# Mutating a minibinder against a Pleosporales ABM domain-containing protein

The target is an ABM domain-containing protein from Pleosporales.

Target sequence: MPSKPGAIVTVLYRRTSDLTFNAAYYLSTHIPLFTEKWTPHGLLGATLCEATADSEFAYTVVTEWKDAEGFSTAMKDEQESKIIMNDVPNFTSGAPIFVVGKILSKNTAEKI

Starting binder: SEEELKRRLQAIFRRLHRLGRAAEADPAASPELYRFLRSVRPQKEELRRQLEAASAGGEPSAQELMTFRLYDVVFDLVDELEARLRRRGGR

The predicted pose of the binder on its target:
């Protein structure tokens, strides 16, 4: 188990009647792309979920980071960010929504 | 407000994507894409100015940075779609 995460950046894709989302492309191309660029800035992991059909968001991506400052530093790198963000139209019709959260506490069900 | 600007950029992104896919699938959809691009291109400078004003005072937050990246994606997509139409319009 590498570093304990200090932040979670949640990426959300709003469910609309016309949303398209290519999960296979996301897994095969988009994840490797941002992993390569963001790992030096403290990215620790990413989890893509297909939300249940009644959810306001159709897809969510939970990304774990060493700290929120790493994510901010990654976003300040205009060249890297444009490479990653310009890949978005290749897998979805929806603009991503980002929520940056500093982890205040974590309780694990392992003890439970 | 920044949230309003973000929603505006998201709406433009979605429509660019839809119209781009439609024109790629059927050349008869190209005039609608062309008209939308003509309506969006003039907004570029205004939107940039509003985004810069909304981030007044110091270092931009992570949320502000992501809104600037969405702006970048939108107008890079505008550039790409205009280039695709020019390649067809050479006919």
């Amino acid at each position: 188990m590498p570093s304990k995460p200090g932040a979670i950046v949640t990426v959300l894709y709003r469910r609309t009647s016309d949303l398209t989302f290519n999960a296979a492309y996301y897994l095969s191309t988009h994840i490797p792309l941002f992993t390569e660029k963001w790992t030096p800035h403290g990215l620790l992991g990413a989890t893509l979920c297909e939300a249940t059909a009644d959810s306001e968001f159709a897809y969510t991506v939970v990304t774990e980071w060493k700290d929120a400052e790493g994510f901010s530093t990654a976003m300040k790198d205009e060249q890297e960010s444009k490479i990653i963000m310009n890949d978005v139209p290749n897998f979805t019709s929806g603009a991503p929504i980002f929520v940056v959260g500093k982890i205040l506490s974590k309780n694990t069900a392992e003890k439970i | 407000s920044e949230e309003e600007l973000k929603r505006r950029l998201q709406a433009i992104f979605r429509r660019l994507h839809r119209l781009g896919r439609a024109a790629e699938a059927d050349p008869a959809a190209s005039p609608e894409l062309y008209r939308f691009l003509r309506s969006v291109r003039p907004q570029k400078e205004e939107l940039r100015r509003q985004l810069e004003a909304a981030s007044a005072g110091g270092e931009p937050s992570a949320q502000e940075l992501m809104t600037f990246r969405l702006y970048d994606v939108v107008f890079d997509l505008v550039d790409e779609l205009e280039a695709r139409l020019r390649r067809r319009g050479g006919r």

All structures and binding outcomes here are computed predictions, and none has been measured.

## Arg14Leu/Ala62Tyr

Problem: Only variants predicted to improve binding go forward. Does Arg14Leu/Ala62Tyr qualify?

Solution: It doesn't; predicted binding falls, so the starting binder remains our working design. In the binder's first helix, Leu14 packs against target Pro89 and Ser93, where arginine only grazed the surface. In its third, Tyr62 extends beyond target Phe71 to Ser72 and Val100. But the pose shifts, pulling binder Phe13 off the target's Ser93–Ala95 loop, which may outweigh the added packing.

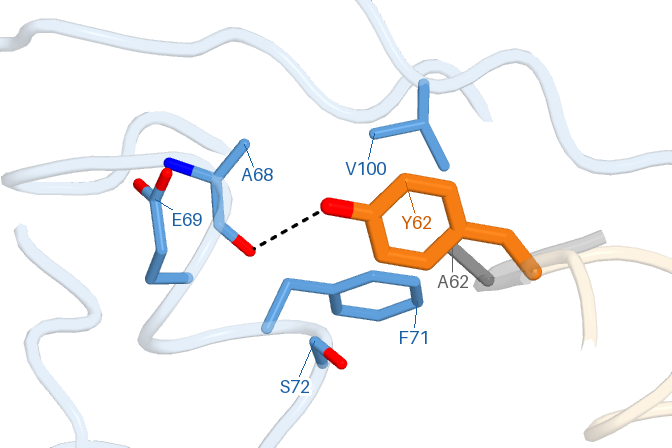
Ala62Tyr near target Phe71, Ser72 and Val100, with the old side chain gray, the new one orange and target residues blue. In every panel, a dashed line is a polar contact in that particular model; the text goes by what most predictions agree on, which may be fewer bonds.

## Phe13Glu/Arg18Thr

Problem: Is Phe13Glu/Arg18Thr predicted to improve on the working design?

Solution: No, it is a large step backward. Binder Phe13 covers target Pro89 and Ser93–Ala95, whereas glutamate keeps only Pro89, and a charge probably suits this uncharged surface poorly. Thr18 loses a marginal contact with target Asp18. The binder moves, breaking its His17 hydrogen bonds.

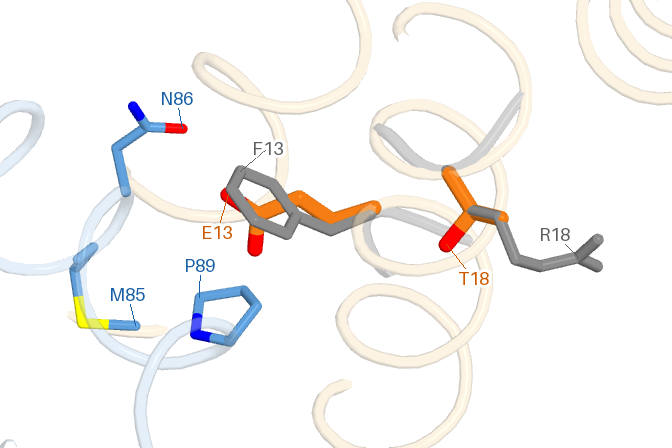
Phe13Glu/Arg18Thr near target Met85, Asn86 and Pro89, with the old binder laid onto the new pose.

## Ala62Ser/Gln63Ser

Problem: Is Ala62Ser/Gln63Ser favourable or unfavourable for binding?

Solution: Unfavourable, in the prediction. Binder position 62 trades target Phe71 for Val100, while Ser63 loses glutamine's hydrogen bond to the backbone of target Phe98. Serine is probably too short to reach that strand.

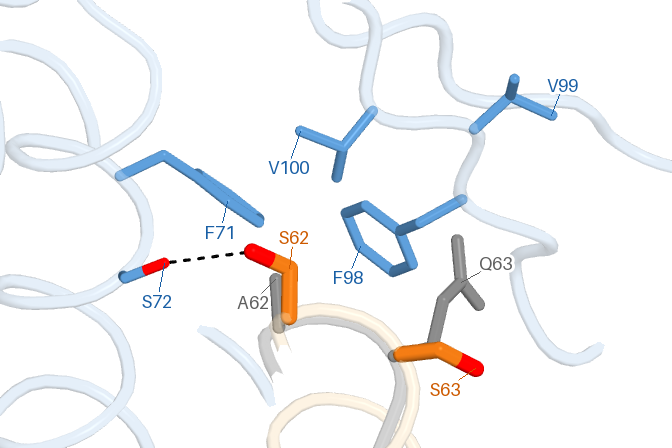
Ala62Ser/Gln63Ser near target Phe71, Phe98 and Val100.

## Leu65Met/Arg69Glu

Problem: If we keep only predicted gains, does Leu65Met/Arg69Glu qualify?

Solution: It doesn't; modelled binding drops sharply. Binder Arg69, in the third helix, hydrogen-bonds to the backbone of target Met75 and lies against Glu78 and Ser81. Glutamate retains only Ser81, cannot donate that bond and may be repelled by Glu78. Binder Met65 keeps target Lys76 but loses Met75.

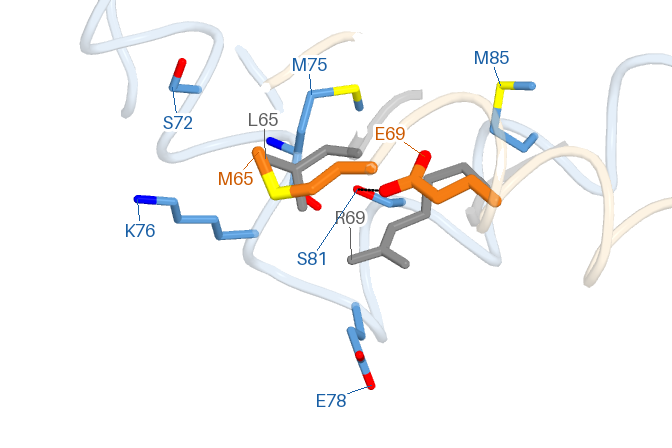
Leu65Met/Arg69Glu near target Met75, Lys76, Glu78 and Ser81.

## Gln50Arg/Met66Ile

Problem: Should we expect Gln50Arg/Met66Ile to bind better than the working design?

Solution: Yes, it is a predicted improvement and becomes the working design. Binder position 50, in the second helix, has no steady target contact before or after. Ile66 keeps methionine's packing on target Phe71 and Phe98, though not Met75. A less flexible hydrophobic side chain may suit this aromatic patch, but the contacts don't explain the gain, and neither mutation is tested alone.

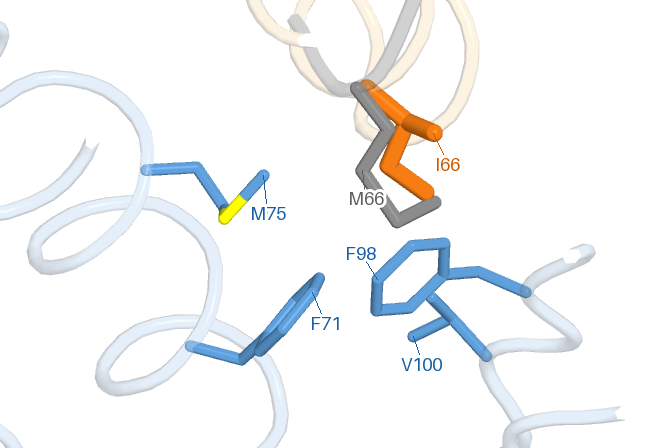
Met66Ile near target Phe71, Met75 and Phe98.

## Arg21Gln/Asp72Ser

Problem: Does Arg21Gln/Asp72Ser help or hurt binding?

Solution: Neither; the prediction looks neutral, and the working design stands. Binder Gln21 loses arginine's hydrogen bond to the backbone of target Pro89, and Ser72 only brushes target Lys82, where aspartate packed. These contacts seem dispensable.

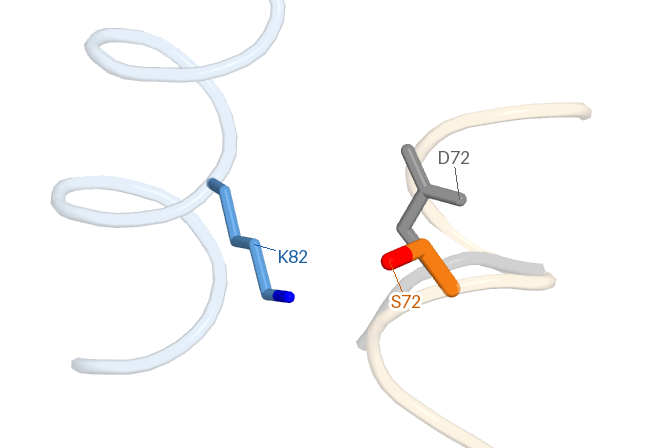
Asp72Ser near target Lys82.

## Phe13Tyr/His17Phe

Problem: A variant needs a predicted gain to advance. Does Phe13Tyr/His17Phe qualify?

Solution: It doesn't; computed binding is flat. Binder Tyr13 preserves the ring's packing and adds a hydrogen bond to the backbone of target Thr92. Binder Phe17 still covers target Pro89, Thr92 and Ser93, but cannot make histidine's backbone hydrogen bonds. Gain and loss may cancel.

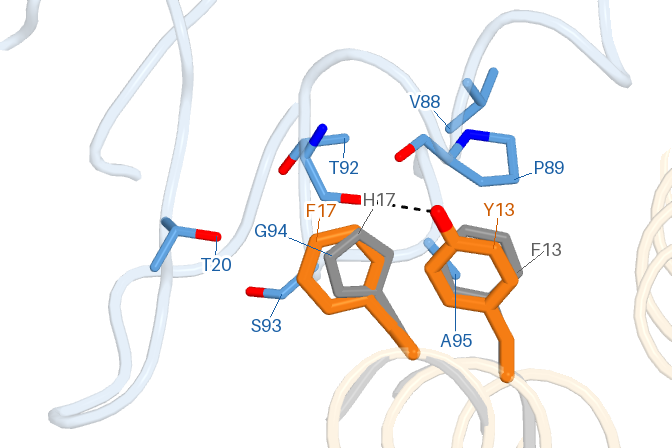
Phe13Tyr/His17Phe near target Pro89 and Thr92–Ala95.

## Phe13Ile/Ile66Trp

Problem: Is Phe13Ile/Ile66Trp a predicted advance on the working design?

Solution: No, it falls far behind. Binder Ile13 holds only target Pro89, giving up the loop that the ring covered. Binder Trp66 leaves target Phe71, keeps Phe98 and spreads onto Met75, Met85, Val88 and Pro96. The pose shifts and binder His17 loses target Pro89, so the extra bulk may displace the binder.

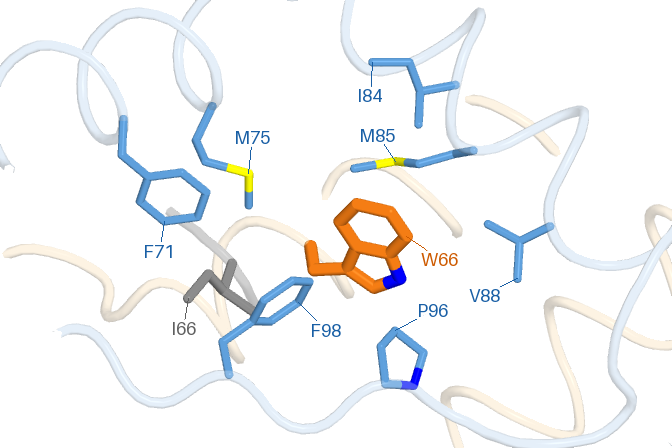
Ile66Trp near target Phe71, Met85, Pro96 and Phe98.

## Phe13Asn/His17Thr

Problem: Is Phe13Asn/His17Thr good or bad for binding?

Solution: Very bad, by the prediction. Binder Asn13 makes no steady contact, and Thr17 merely rests on target Pro89, without histidine's hydrogen bonds. Small polar side chains apparently cannot cover the target loop as the rings do.

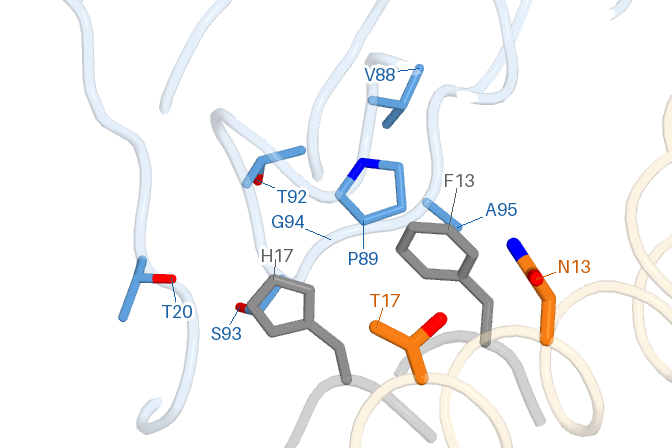
Phe13Asn/His17Thr near target Pro89 and Thr92–Ala95.

## Leu65Ile/Leu77Ile

Problem: We can afford only predicted improvements. Does Leu65Ile/Leu77Ile qualify?

Solution: It doesn't; expected binding is about the same. Binder Ile65 keeps target Met75 and Lys76 while losing Ser72, and binder Ile77 meets target Pro89 as leucine did. Preserving size and hydrophobicity seems sufficient here.

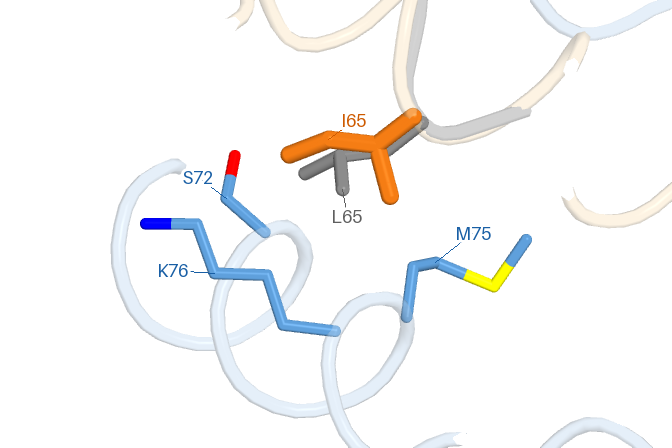
Leu65Ile near target Ser72, Met75 and Lys76.

## Leu65Met/Leu70Tyr

Problem: Is Leu65Met/Leu70Tyr expected to outperform the working design?

Solution: No, it is predicted to be much worse. Binder Met65 loses target Ser72. Where binder Leu70 grazed target Ala95, tyrosine packs on Met85 and Pro96 and hydrogen-bonds to the Pro96 backbone. Yet binder Phe13, Val73 and Asp76 each lose packing, suggesting that the larger ring disturbs the surrounding fit.

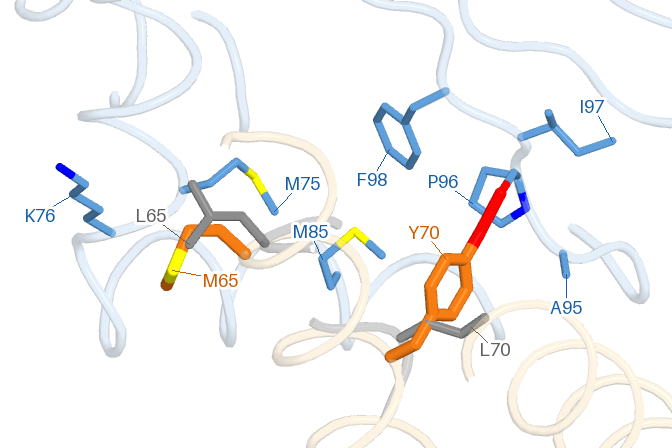
Leu65Met/Leu70Tyr near target Met75, Lys76, Met85 and Pro96.

## Arg69Glu/Val73Arg

Problem: Does Arg69Glu/Val73Arg favour or disfavour binding?

Solution: The prediction strongly disfavours it. No reliable pose emerges, so new contacts cannot be read. Plausibly, the variant suffers both from losing binder Arg69's bond to target Met75 and from placing a long, charged side chain where valine met hydrophobic target Met85 and Pro89.

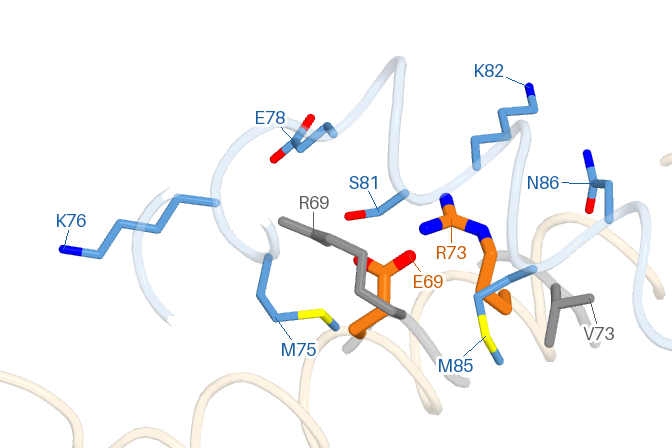
Arg69Glu/Val73Arg near target Met75, Glu78 and Met85.

## Leu65His/Arg69Ser

Problem: With a predicted gain as the requirement, does Leu65His/Arg69Ser qualify?

Solution: It doesn't; modelled binding goes down. Binder His65 keeps target Met75 and Lys76 but loses Ser72. Binder Ser69 only skims target Ser81 and Met85, probably lacking the length for arginine's bond to the Met75 backbone.

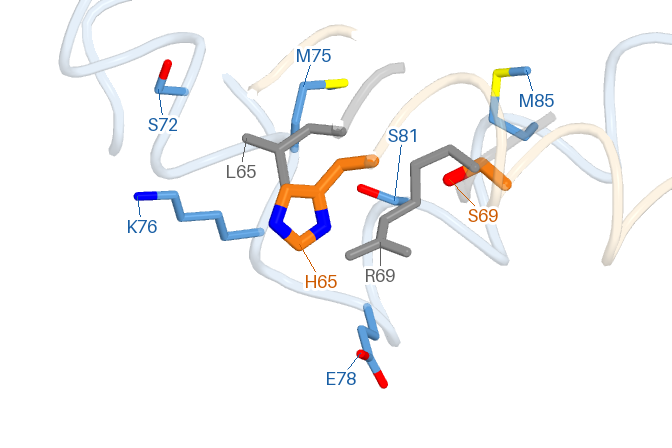
Leu65His/Arg69Ser near target Met75, Lys76, Ser81 and Met85.

## Phe13Met/Leu65Ile

Problem: Is Phe13Met/Leu65Ile predicted to beat the working design?

Solution: No, it is a step backward. Binder Met13 reaches target Val88, Pro89 and Ala95 but leaves Ser93 and Gly94. Binder Ile65 makes the same contacts as in the neutral Leu65Ile/Leu77Ile, so suspicion falls on position 13, where hydrophobicity seems insufficient without a flat ring.

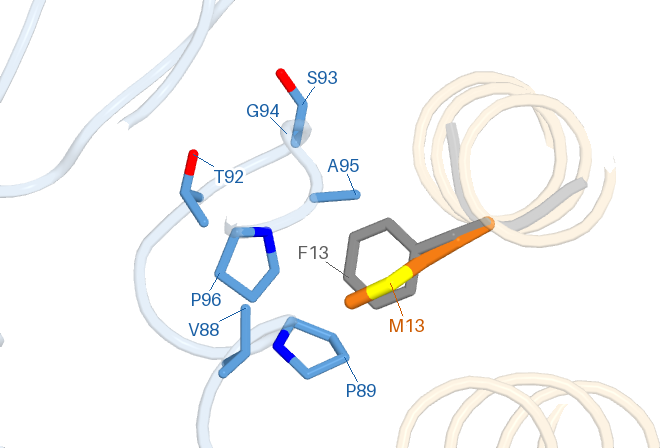
Phe13Met near target Val88, Pro89 and Ser93–Ala95.

## Phe13Tyr/Val73Ser

Problem: Is Phe13Tyr/Val73Ser favourable or unfavourable for binding?

Solution: Favourable, in the prediction, and it becomes the working design. Binder Tyr13 again keeps its loop packing and bonds to the backbone of target Thr92, this time with binder His17 retained. Binder Ser73 keeps target Met85 but releases Pro89, and binder Arg69 forms a salt bridge with target Glu78. Having both Tyr13 and His17 as donors may help, though serine's share cannot be separated.

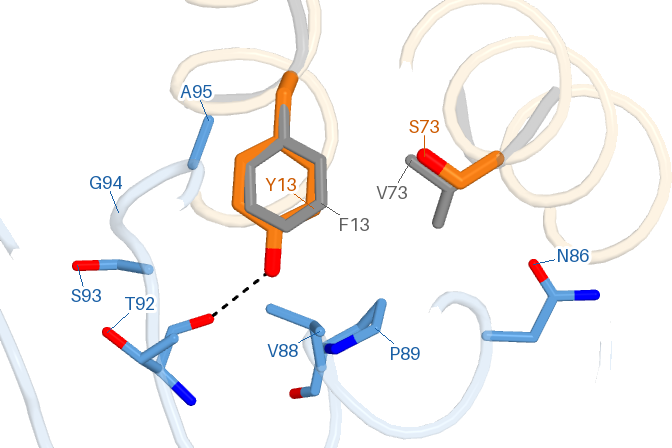
Phe13Tyr/Val73Ser near target Asn86, Pro89 and Thr92–Ala95.

## Arg69Thr/Asp72Glu

Problem: Only a predicted improvement earns a place. Does Arg69Thr/Asp72Glu qualify?

Solution: It doesn't; computed binding falls steeply. Binder Thr69 packs on target Ser81 and Met85 but forfeits the Met75 hydrogen bond and Glu78 salt bridge. Binder Glu72 lies more closely against target Lys82 than aspartate did, but approaches the like charge of Glu78, probably unhelpful with the arginine gone.

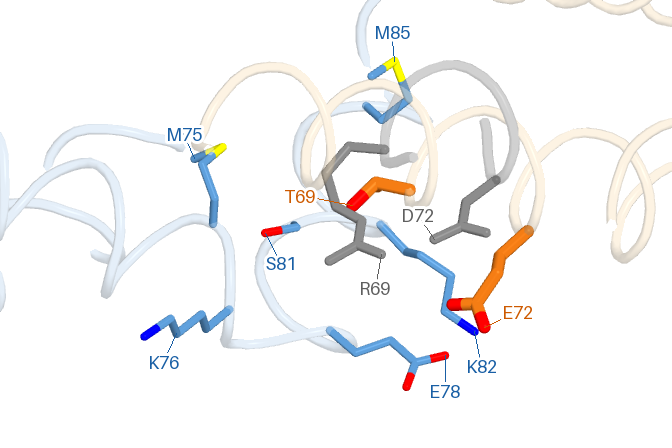
Arg69Thr/Asp72Glu near target Met75, Glu78, Ser81 and Lys82.

## Gln10Glu/Asp72Glu

Problem: Do we expect Gln10Glu/Asp72Glu to improve on the working design?

Solution: No, they are predicted to be roughly equal. Binder Glu10 keeps target Ala95 and adds Ile97 and a salt bridge with target Arg14. Binder Glu72 again nears target Glu78, whose salt bridge with binder Arg69 disappears, so the effects may offset. Tolerance of Glu72 here points to Arg69Thr as the previous variant's main problem.

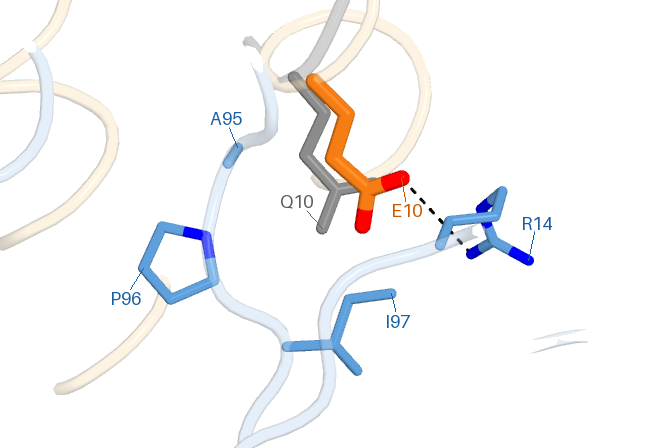
Gln10Glu near target Arg14, Ala95 and Ile97.

## Arg69Met/Asp76Glu

Problem: Does Arg69Met/Asp76Glu help or hurt binding?

Solution: It hurts predicted binding greatly. Binder Met69 packs on target Met75, Ser81, Met85 and Phe98, but offers neither arginine's hydrogen bond nor its charge. Binder Glu76 keeps the salt bridge with target Lys82 while losing aspartate's hydrogen bond to Asn86. Hydrophobic packing apparently cannot replace these polar links.

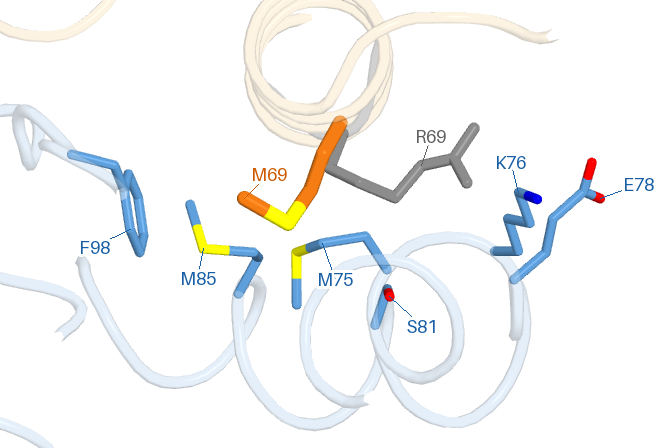
Arg69Met near target Met75, Glu78, Met85 and Phe98.

## Arg69Gly/Leu70Asn

Problem: Suppose we keep only predicted gains. Does Arg69Gly/Leu70Asn qualify?

Solution: It doesn't; expected binding drops sharply, and no trustworthy pose appears. Glycine removes the binder side chain that engaged target Met75, Glu78 and Ser81, while asparagine replaces a leucine that lightly touched target Met85 and Ala95. Both may also destabilize the binder's third helix.

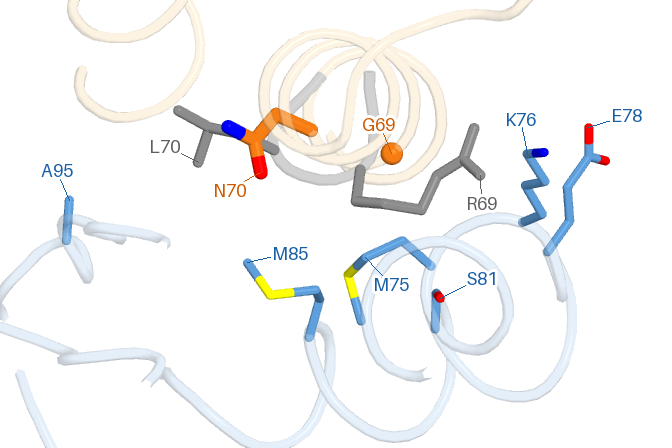
Arg69Gly/Leu70Asn near target Met75, Glu78, Met85 and Ala95.

## What the target wants from a binder

The best design carries Phe13Tyr/Gln50Arg/Met66Ile/Val73Ser. It has a confidently modelled interface and is predicted to bind better than the starting binder.

Final binder: SEEELKRRLQAIYRRLHRLGRAAEADPAASPELYRFLRSVRPQKEELRRRLEAASAGGEPSAQELITFRLYDSVFDLVDELEARLRRRGGR

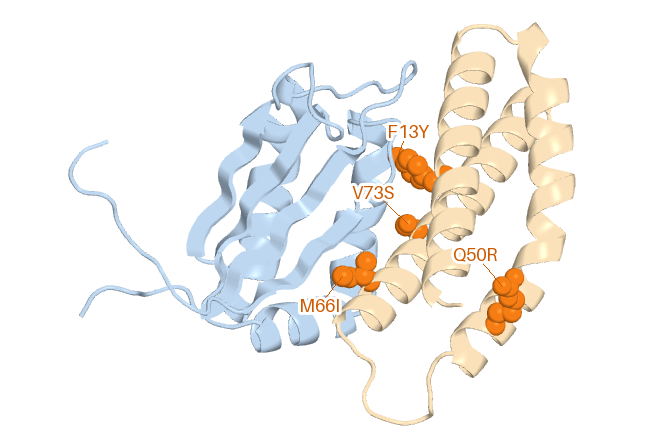
The final complex, with the target pale blue, the binder pale orange and side chains that differ from the start as orange spheres.

On the binder's first helix, the predictions favour an aromatic ring at 13, lying across target Pro89 and Ser93–Ala95. The best arrangement pairs Tyr13 with His17, both hydrogen-bonding to the target backbone.

On the third helix, they favour arginine at 69, which reaches the backbone of target Met75 and the charge of Glu78; every variant replacing it fares worse. Around it, they favour leucine or isoleucine at binder position 65 and a medium-sized hydrophobic residue at 66, against target Phe71, Met75 and Phe98. Binder Gln63 and Asp76 seem worth keeping for their hydrogen bonds to target Phe98 and Asn86. Binder positions 10, 21 and 72 appear more forgiving, and 73 accepts valine or serine.

Because mutations come in pairs, these assignments are inferences. Still, the predictions argue against losing the ring at binder position 13, removing Arg69, or placing bulky aromatics at 62, 66 or 70, where added contacts come with losses elsewhere in the interface.